Editing a nanobody against ribosomal protein uL24

The target is bacterial large ribosomal subunit protein uL24: MRIRSGDKVLVIAGKEKGKEGTVDRQLTKENRIVVEGVNFITRHVKPRPGVRQSGRIQQEAPIHISNVVLICNKCSKPMKPKIVFLETGARVRSCPKCQEVIDDAR

The starting nanobody, numbered sequentially along its chain, is: QVQLQESGGGLVQAGGSLRLSCTTSGFTGSIESLSWFRQAPGEEREFVGRIDVRSGSARYADSVKGRFTISRDNAKNTFYLQMNSLKTEDTAVYYCAARLYDDDGKYWGQGTQVTVSS

This is the structural model for those sequences.
């Protein structure tokens, strides 16, 4: 819930520390995310009948959400969002550094 | 067999425009999204943008936002990357990559060179 598809994140730990990227999707069962352009791995797939694509296939491997922080879409600073409830009762994320709501949802 | 082929690369002066194409084949209506990446010599591949096939929504890296646009033709087998206001730092090999609904992997094209001269 804290990190959503489309969020910009900064990697704060591990081999990819210091890289930024946009979240492609969550693997919620594993508490992992796939970040566009971050944590590339190479798979070697031999040609054979039924294989969709062979050779060296690269893709972003998932990273654990504990290894990233959000980058605010309003002030562009790394931050941990706060949960704020709107007058409607809707639960939204807010940046503690610029005090702006970072969700576009109603 | 799934295939992606980029085309339309070349040499262009800074401030100019170029449109890349990504032709897809072997996909049986299963493409979830198509992404563009680029790679300069000695660097890792950099995300450029992605279009969600079902919704038509696109997202872009900050470095290209407002200058690049991803679109798809009516035949649904070709995707485009329109690159405007090109800068020398846009020089790279550009790749398209597809993600399928039923597969966690990305399927890559061979790449097309874009060179932006000052």
């Amino acid at each position: 819930m804290r990190i959503r598809s489309g969020d910009k994140v900064l990697v704060i730990a591990g081999k990819e520390k210091g890289k930024e990227g946009t979240v492609d999707r969550q693997l919620t069962k594993e508490n992992r995310i796939v970040v566009e352009g971050v944590n590339f791995i190479t798979r070697h797939v031999k040609p054979r009948p039924g294989v969709r694509q062979s050779g060296r296939i690269q893709q972003e491997a998932p990273i654990h959400i504990s290894n990233v922080v959000l980058i605010c879409n309003k002030c562009s600073k790394p931050m941990k969002p706060k949960i704020v409830f709107l007058e409607t009762g809707a639960r939204v994320r807010s940046c503690p550094k610029c005090q702006e709501v970072i969700d576009d949802a109603r | 067999q799934v295939q992606l082929q980029e085309s339309g690369g070349g040499l262009v002066q800074a401030g100019g425009s170029l449109r890349l194409s990504c032709t897809t084949s072997g996909f049986t209506g299963s493409i979830e999204s198509l992404s563009w990446f680029r790679q300069a010599p000695g660097e890792e591949r950099e995300f450029v943008g992605r279009i969600d096939v079902r919704s038509g929504s696109a997202r872009y890296a900050d470095s290209v936002k407002g200058r690049f646009t991803i679109s798809r033709d009516n035949a649904k087998n070709t995707f485009y990357l329109q690159m405007n206001s090109l800068k020398t730092e846009d020089t790279a090999v550009y790749y398209c990559a597809a993600r399928l609904y039923d597969d966690d992997g990305k399927y890559w094209g061979q790449g097309t060179q874009v060179t932006v001269s000052s």

Every structure and binding outcome here is computed, not measured.

The first step is R54S/D104P. Should it be adopted, the target is predicted to be held about equally tightly. Binder position 54, in CDR2, has no steady contact before or after. In CDR3, proline gives up D104's salt bridge to target R25, which suggests that this charge pair is dispensable. The starting sequence remains the working design.

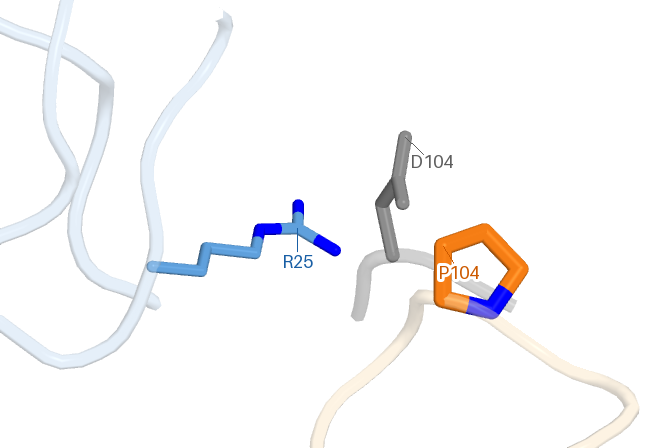
D104P beside target R25, with the old side chain gray, the new one orange and target residues blue. The close-ups each come from a single predicted structure, whose polar contacts are dashed; the text goes by what most predictions agree on, which may be fewer bonds.

Introduced into this binder, L100I/Y107R is a large setback for predicted binding. Both original CDR3 residues rest against target R52, and Y107 also meets Q53. The variant cannot be placed reliably, so its contacts are unknown. An arginine beside R52 may be repelled, but the isoleucine could share the blame.

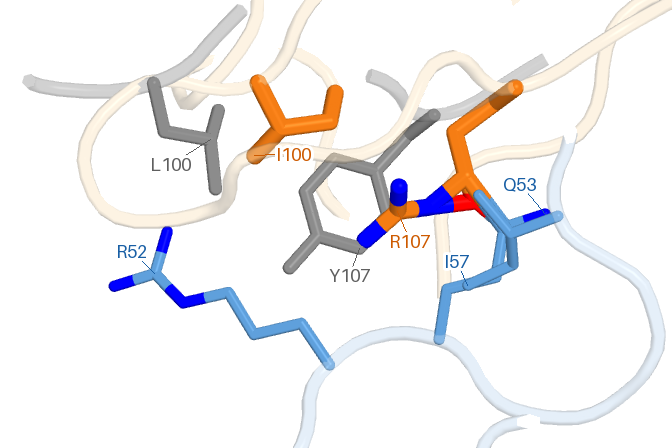
L100I/Y107R with target R52, Q53 and I57.

Per the model, D102G/D103E probably impairs recognition of the target. Both CDR3 aspartates form salt bridges with target R52. Glycine removes one charge and may loosen the loop, while glutamate holds the other farther out. With no trustworthy structure for the variant, these explanations stay tentative.

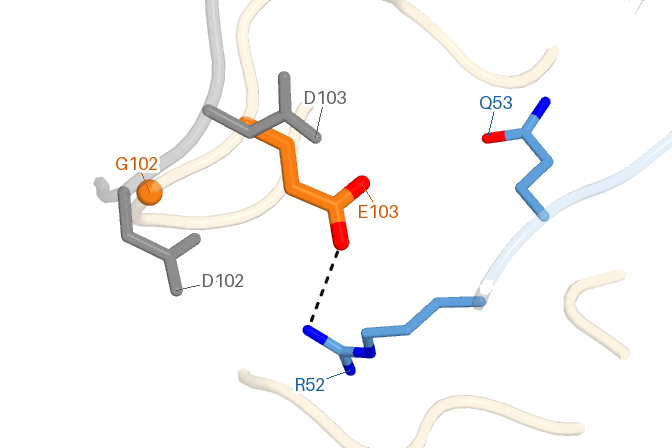
D102G/D103E with target R52 and Q53.

My guess from the modelling is that R50K/D102S leaves binding about unchanged. In CDR2, lysine keeps R50's salt bridges to target D24 and E36, so either positive residue seems to serve. S102 loses contact and binder D103 also lets go of target R52, so losing those bridges alone hardly explains the previous step. Neither edit is kept.

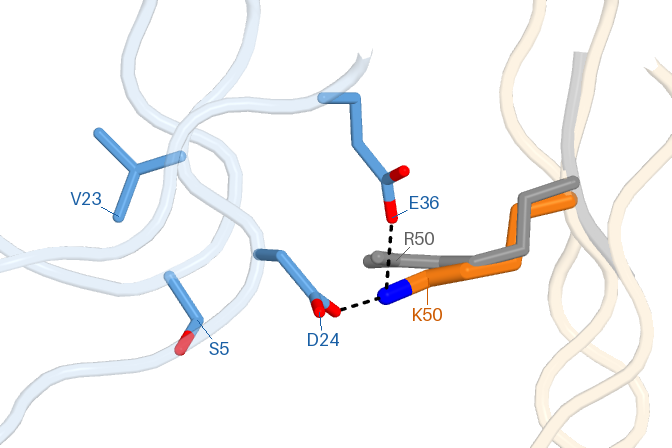
R50K among target S5, V23, D24 and E36.

Relative to the working design, L100E is predicted to bind worse. Binder L100 lies against target R52, and although glutamate could pair with arginine, no dependable binding arrangement emerges. Leucine's nonpolar surface may matter more here than an opposite charge.

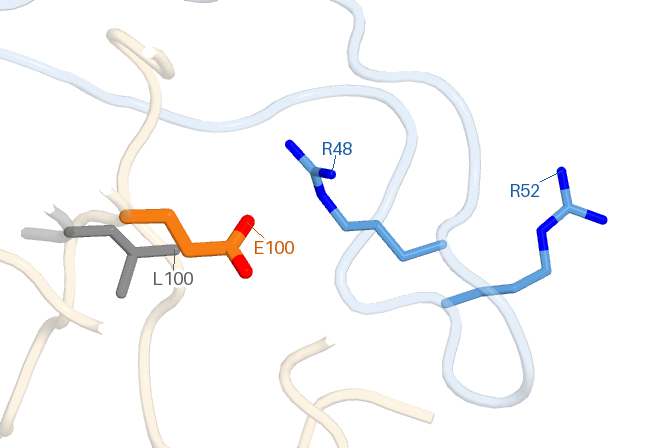
L100E near target R48 and R52.

Variant D104K/G105L is predicted to be affinity-enhancing. Binder G105 only grazes target Q59, whereas leucine settles against both V45 and Q59, plausibly burying nonpolar surface. K104 gives up the salt bridge to target R25, but binder E32 forms one instead, and binder K106 gains a backbone hydrogen bond to target Q59. Neither edit can be credited alone, and both enter the working design.

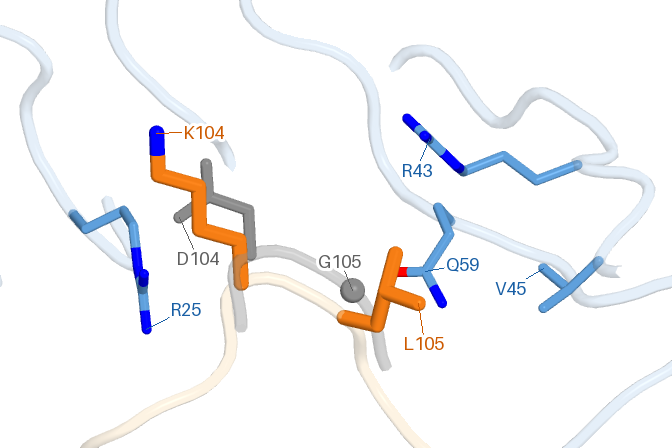
D104K/G105L with target R25, R43, V45 and Q59.

Should S33V be adopted, the target is expected to be held far more tightly. This CDR1 serine has no steady contact, and valine merely brushes target D24 and E36, too little to explain the gain. It may help position its neighbours: binder R99 now presses on target D24, and binder T28 and the K104 backbone hydrogen-bond to target R52 and R25 respectively, though the E32 bridge goes. V33 is carried forward.

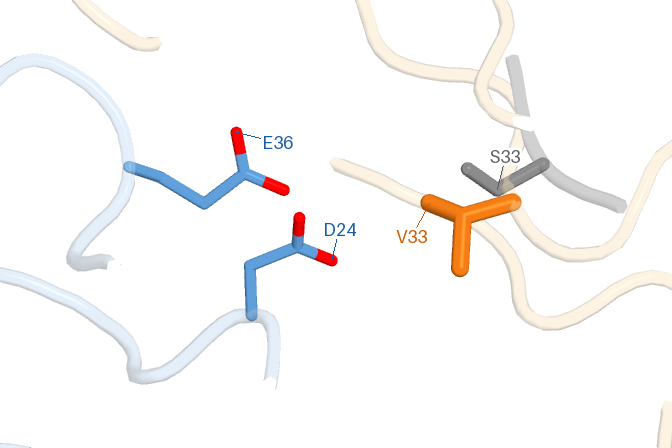
S33V beside target D24 and E36.

Introduced into this binder, R50P is a severe setback for computed binding. Proline erases the salt bridges to target D24 and E36, and binder S35 loses its hydrogen bond to E36. Since lysine is tolerated, this acidic patch probably needs a positive partner, although proline may also distort the backbone.

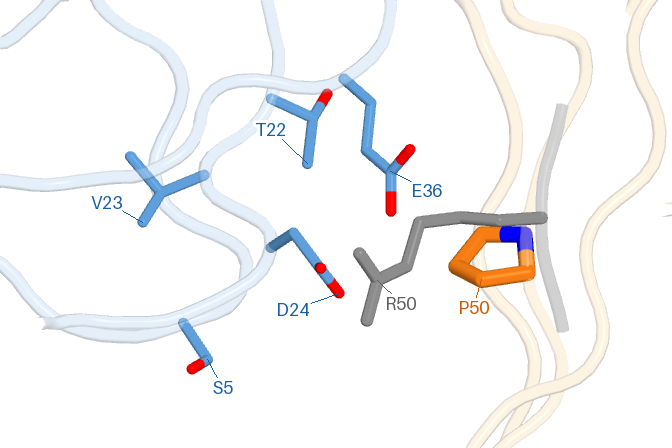
R50P with target S5, T22, V23, D24 and E36.

Per the model, G29S/R59Q probably enhances recognition of the target. In CDR1, S29 loses glycine's faint contact with target R52. In CDR2, glutamine stays against target T22 and rests on G6, where arginine made a hydrogen bond to the backbone. The binder's first three residues also gain contacts with target G50 and R52, while its T28 and D102 release R52. The edits' contributions cannot be separated, and both join the working design.

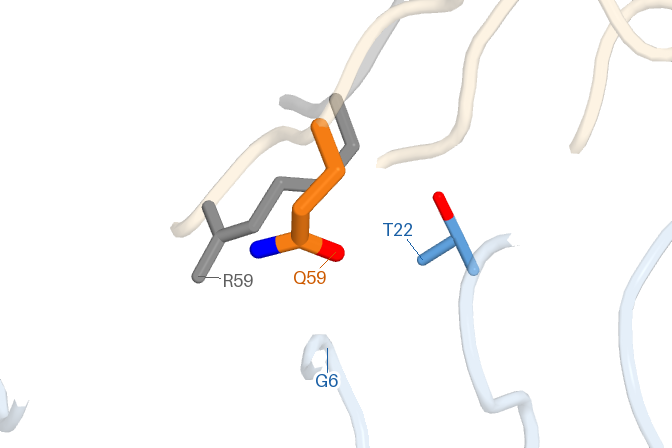
R59Q beside target G6 and T22.

My guess, following the prediction, is that Q59H/L105W weakens binding. Histidine keeps binder position 59 against target G6 and T22. Tryptophan still meets target Q59 but exchanges V45 for R43, and binder Y107 loses a hydrogen bond to target R48. The large ring may fit less well than leucine, though histidine could also contribute.

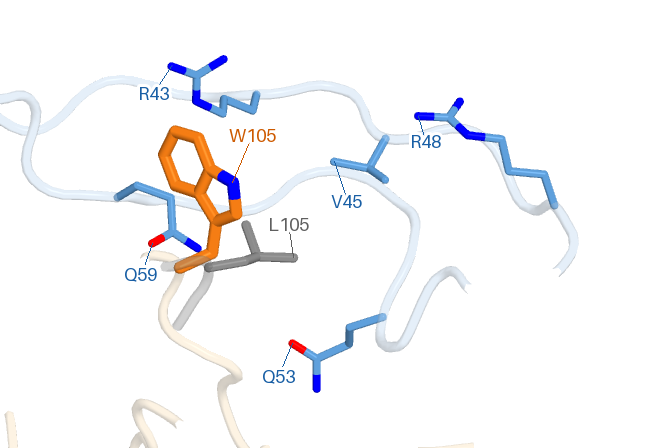
L105W among target R43, V45, R48, Q53 and Q59.

Relative to the working design, V33Y probably binds worse in the model. Tyrosine replaces valine's light touch on target D24 and E36 with a hydrogen bond to S5, but binder S35 and F37 both lose contact with E36. The ring may crowd this patch, costing more than the new bond returns.

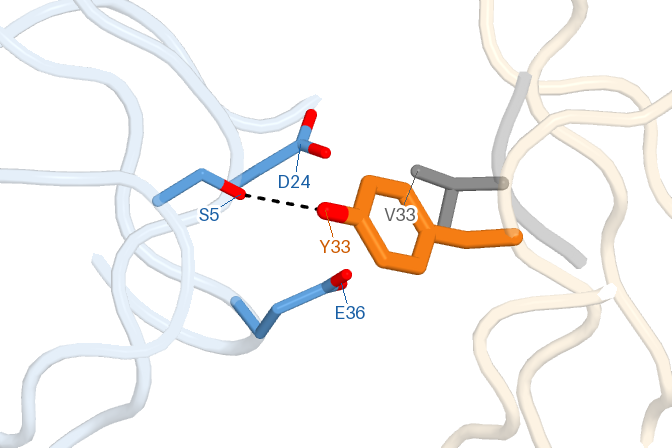
V33Y with target S5, D24 and E36.

Variant K104L/L105P is computed to be affinity-lowering. L104 lies against target R25 just as lysine does. P105, however, loses target V45 and scarcely reaches Q59, and the binder's N-terminus leaves target G50. Proline's constraint on the CDR3 backbone is a plausible cause, though this step does not isolate it.

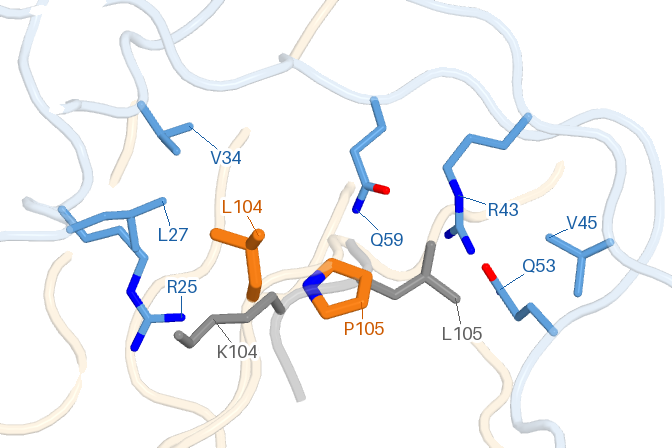
K104L/L105P with nearby target residues including R25, V45 and Q59.

Should V33S/L105F be adopted, the target is predicted to be held far more weakly. S33 only grazes target D24, while phenylalanine, like tryptophan, keeps target Q59 but trades V45 for R43. Undoing the valine, so helpful on its own, probably accounts for much of the loss, and the ring may add to it.

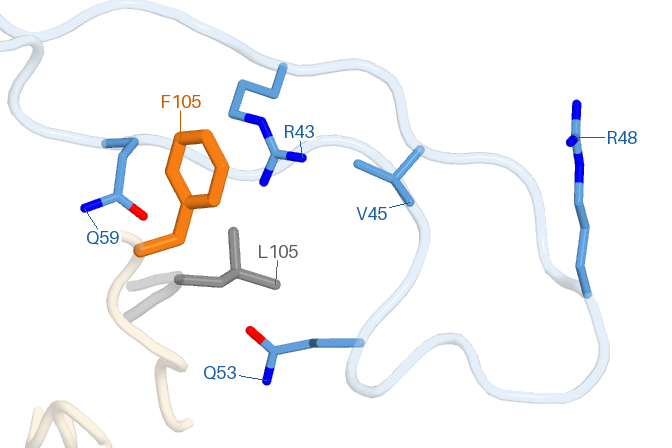
L105F among target R43, V45, R48, Q53 and Q59.

Introduced into this binder, S35Y/R99T is a major setback for modelled binding. In CDR1, tyrosine forfeits S35's hydrogen bond to target E36. In CDR3, the short, neutral threonine loses R99's salt bridge to target D24 and its contact with R25. Both edits strip partners from the same acidic patch, the likely source of the damage.

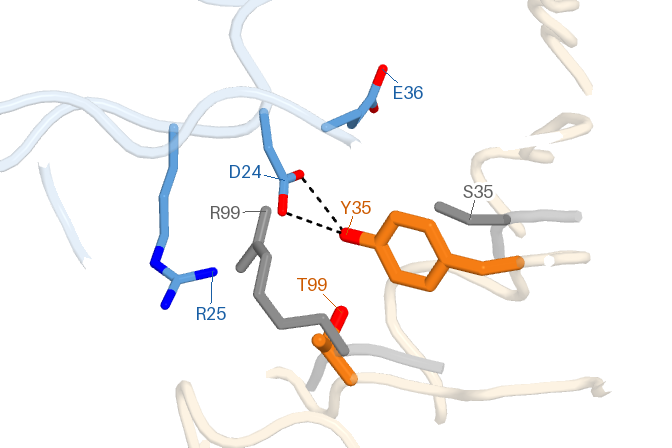
S35Y/R99T with target D24, R25 and E36.

Per the model, K104D/L105G probably leaves recognition of the target intact. Restoring the starting pair sacrifices leucine's packing against target V45 and Q59, but D104 regains its salt bridge to R25 and makes backbone hydrogen bonds to target R25 and Q59. These may compensate, and the earlier benefit of K104/L105 seems to depend on the surrounding sequence. The working design keeps K104 and L105.

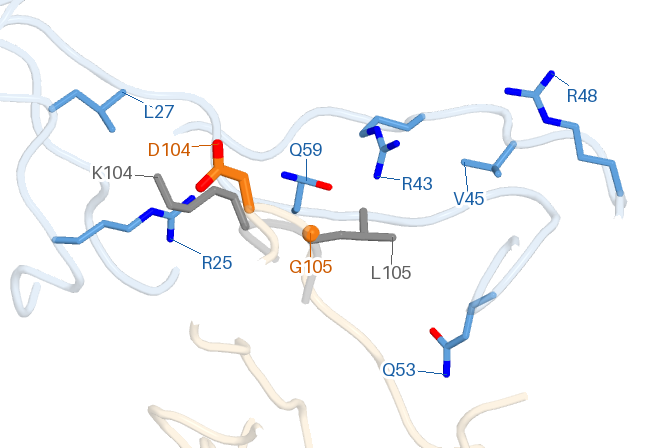
K104D/L105G with nearby target residues including R25, R43, V45 and Q59.

My guess from the computation is that Q59R/L105Y greatly weakens binding. The binder shifts on the target: its R59 meets target Q99 instead of G6 and T22, and its Y105 hydrogen-bonds to target E100 instead of resting on V45 and Q59. Binder V2 also loses its backbone bonds to target G50 and R52. Either edit, or both, may unsettle the original fit.

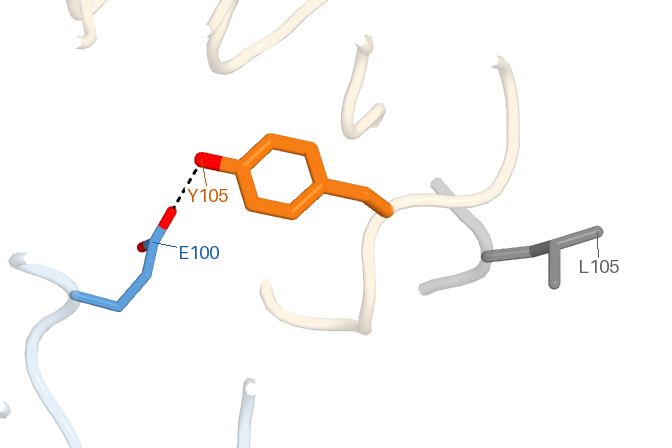
L105Y near target E100, with the old binder laid onto the new pose.

The best design overall carries G29S/S33V/R59Q/D104K/G105L and is predicted to bind far better than the start, with a confidently modelled interface. Its sequence is: QVQLQESGGGLVQAGGSLRLSCTTSGFTSSIEVLSWFRQAPGEEREFVGRIDVRSGSAQYADSVKGRFTISRDNAKNTFYLQMNSLKTEDTAVYYCAARLYDDKLKYWGQGTQVTVSS

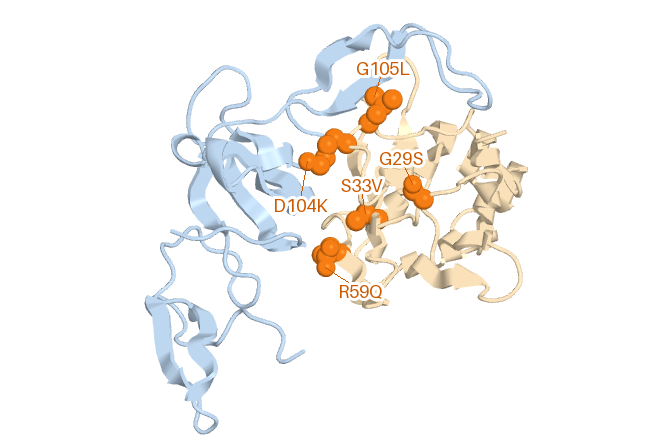
The whole final complex, with the target pale blue, the binder pale orange and side chains that differ from the start as orange spheres.

Against this target, the predictions favor a binder that satisfies the acidic D24/E36 patch, with arginine or lysine at binder position 50, arginine at 99 and a small hydrogen-bonding serine at 35. Beside them, valine at 33 gives the clearest single gain, beating both serine and tyrosine. Glutamine at binder position 59, adopted together with S29, suits target G6 and T22.

In CDR3, the predictions favor retaining L100 and Y107. Leucine at 105 fits against target V45 and Q59, although D104/G105 does about as well as K104/L105 in the final background. Unedited binder residues carry much of the remaining interface: F37, R45 and W108 surround target F40, K106 bridges to target E36 and E60, and the N-terminus lies along target G50 to R52. The modelled results argue against proline at 50, glutamate at 100 and tyrosine at 33, and against proline or aromatic rings at 105, though those at 105 are only ever tested alongside another edit.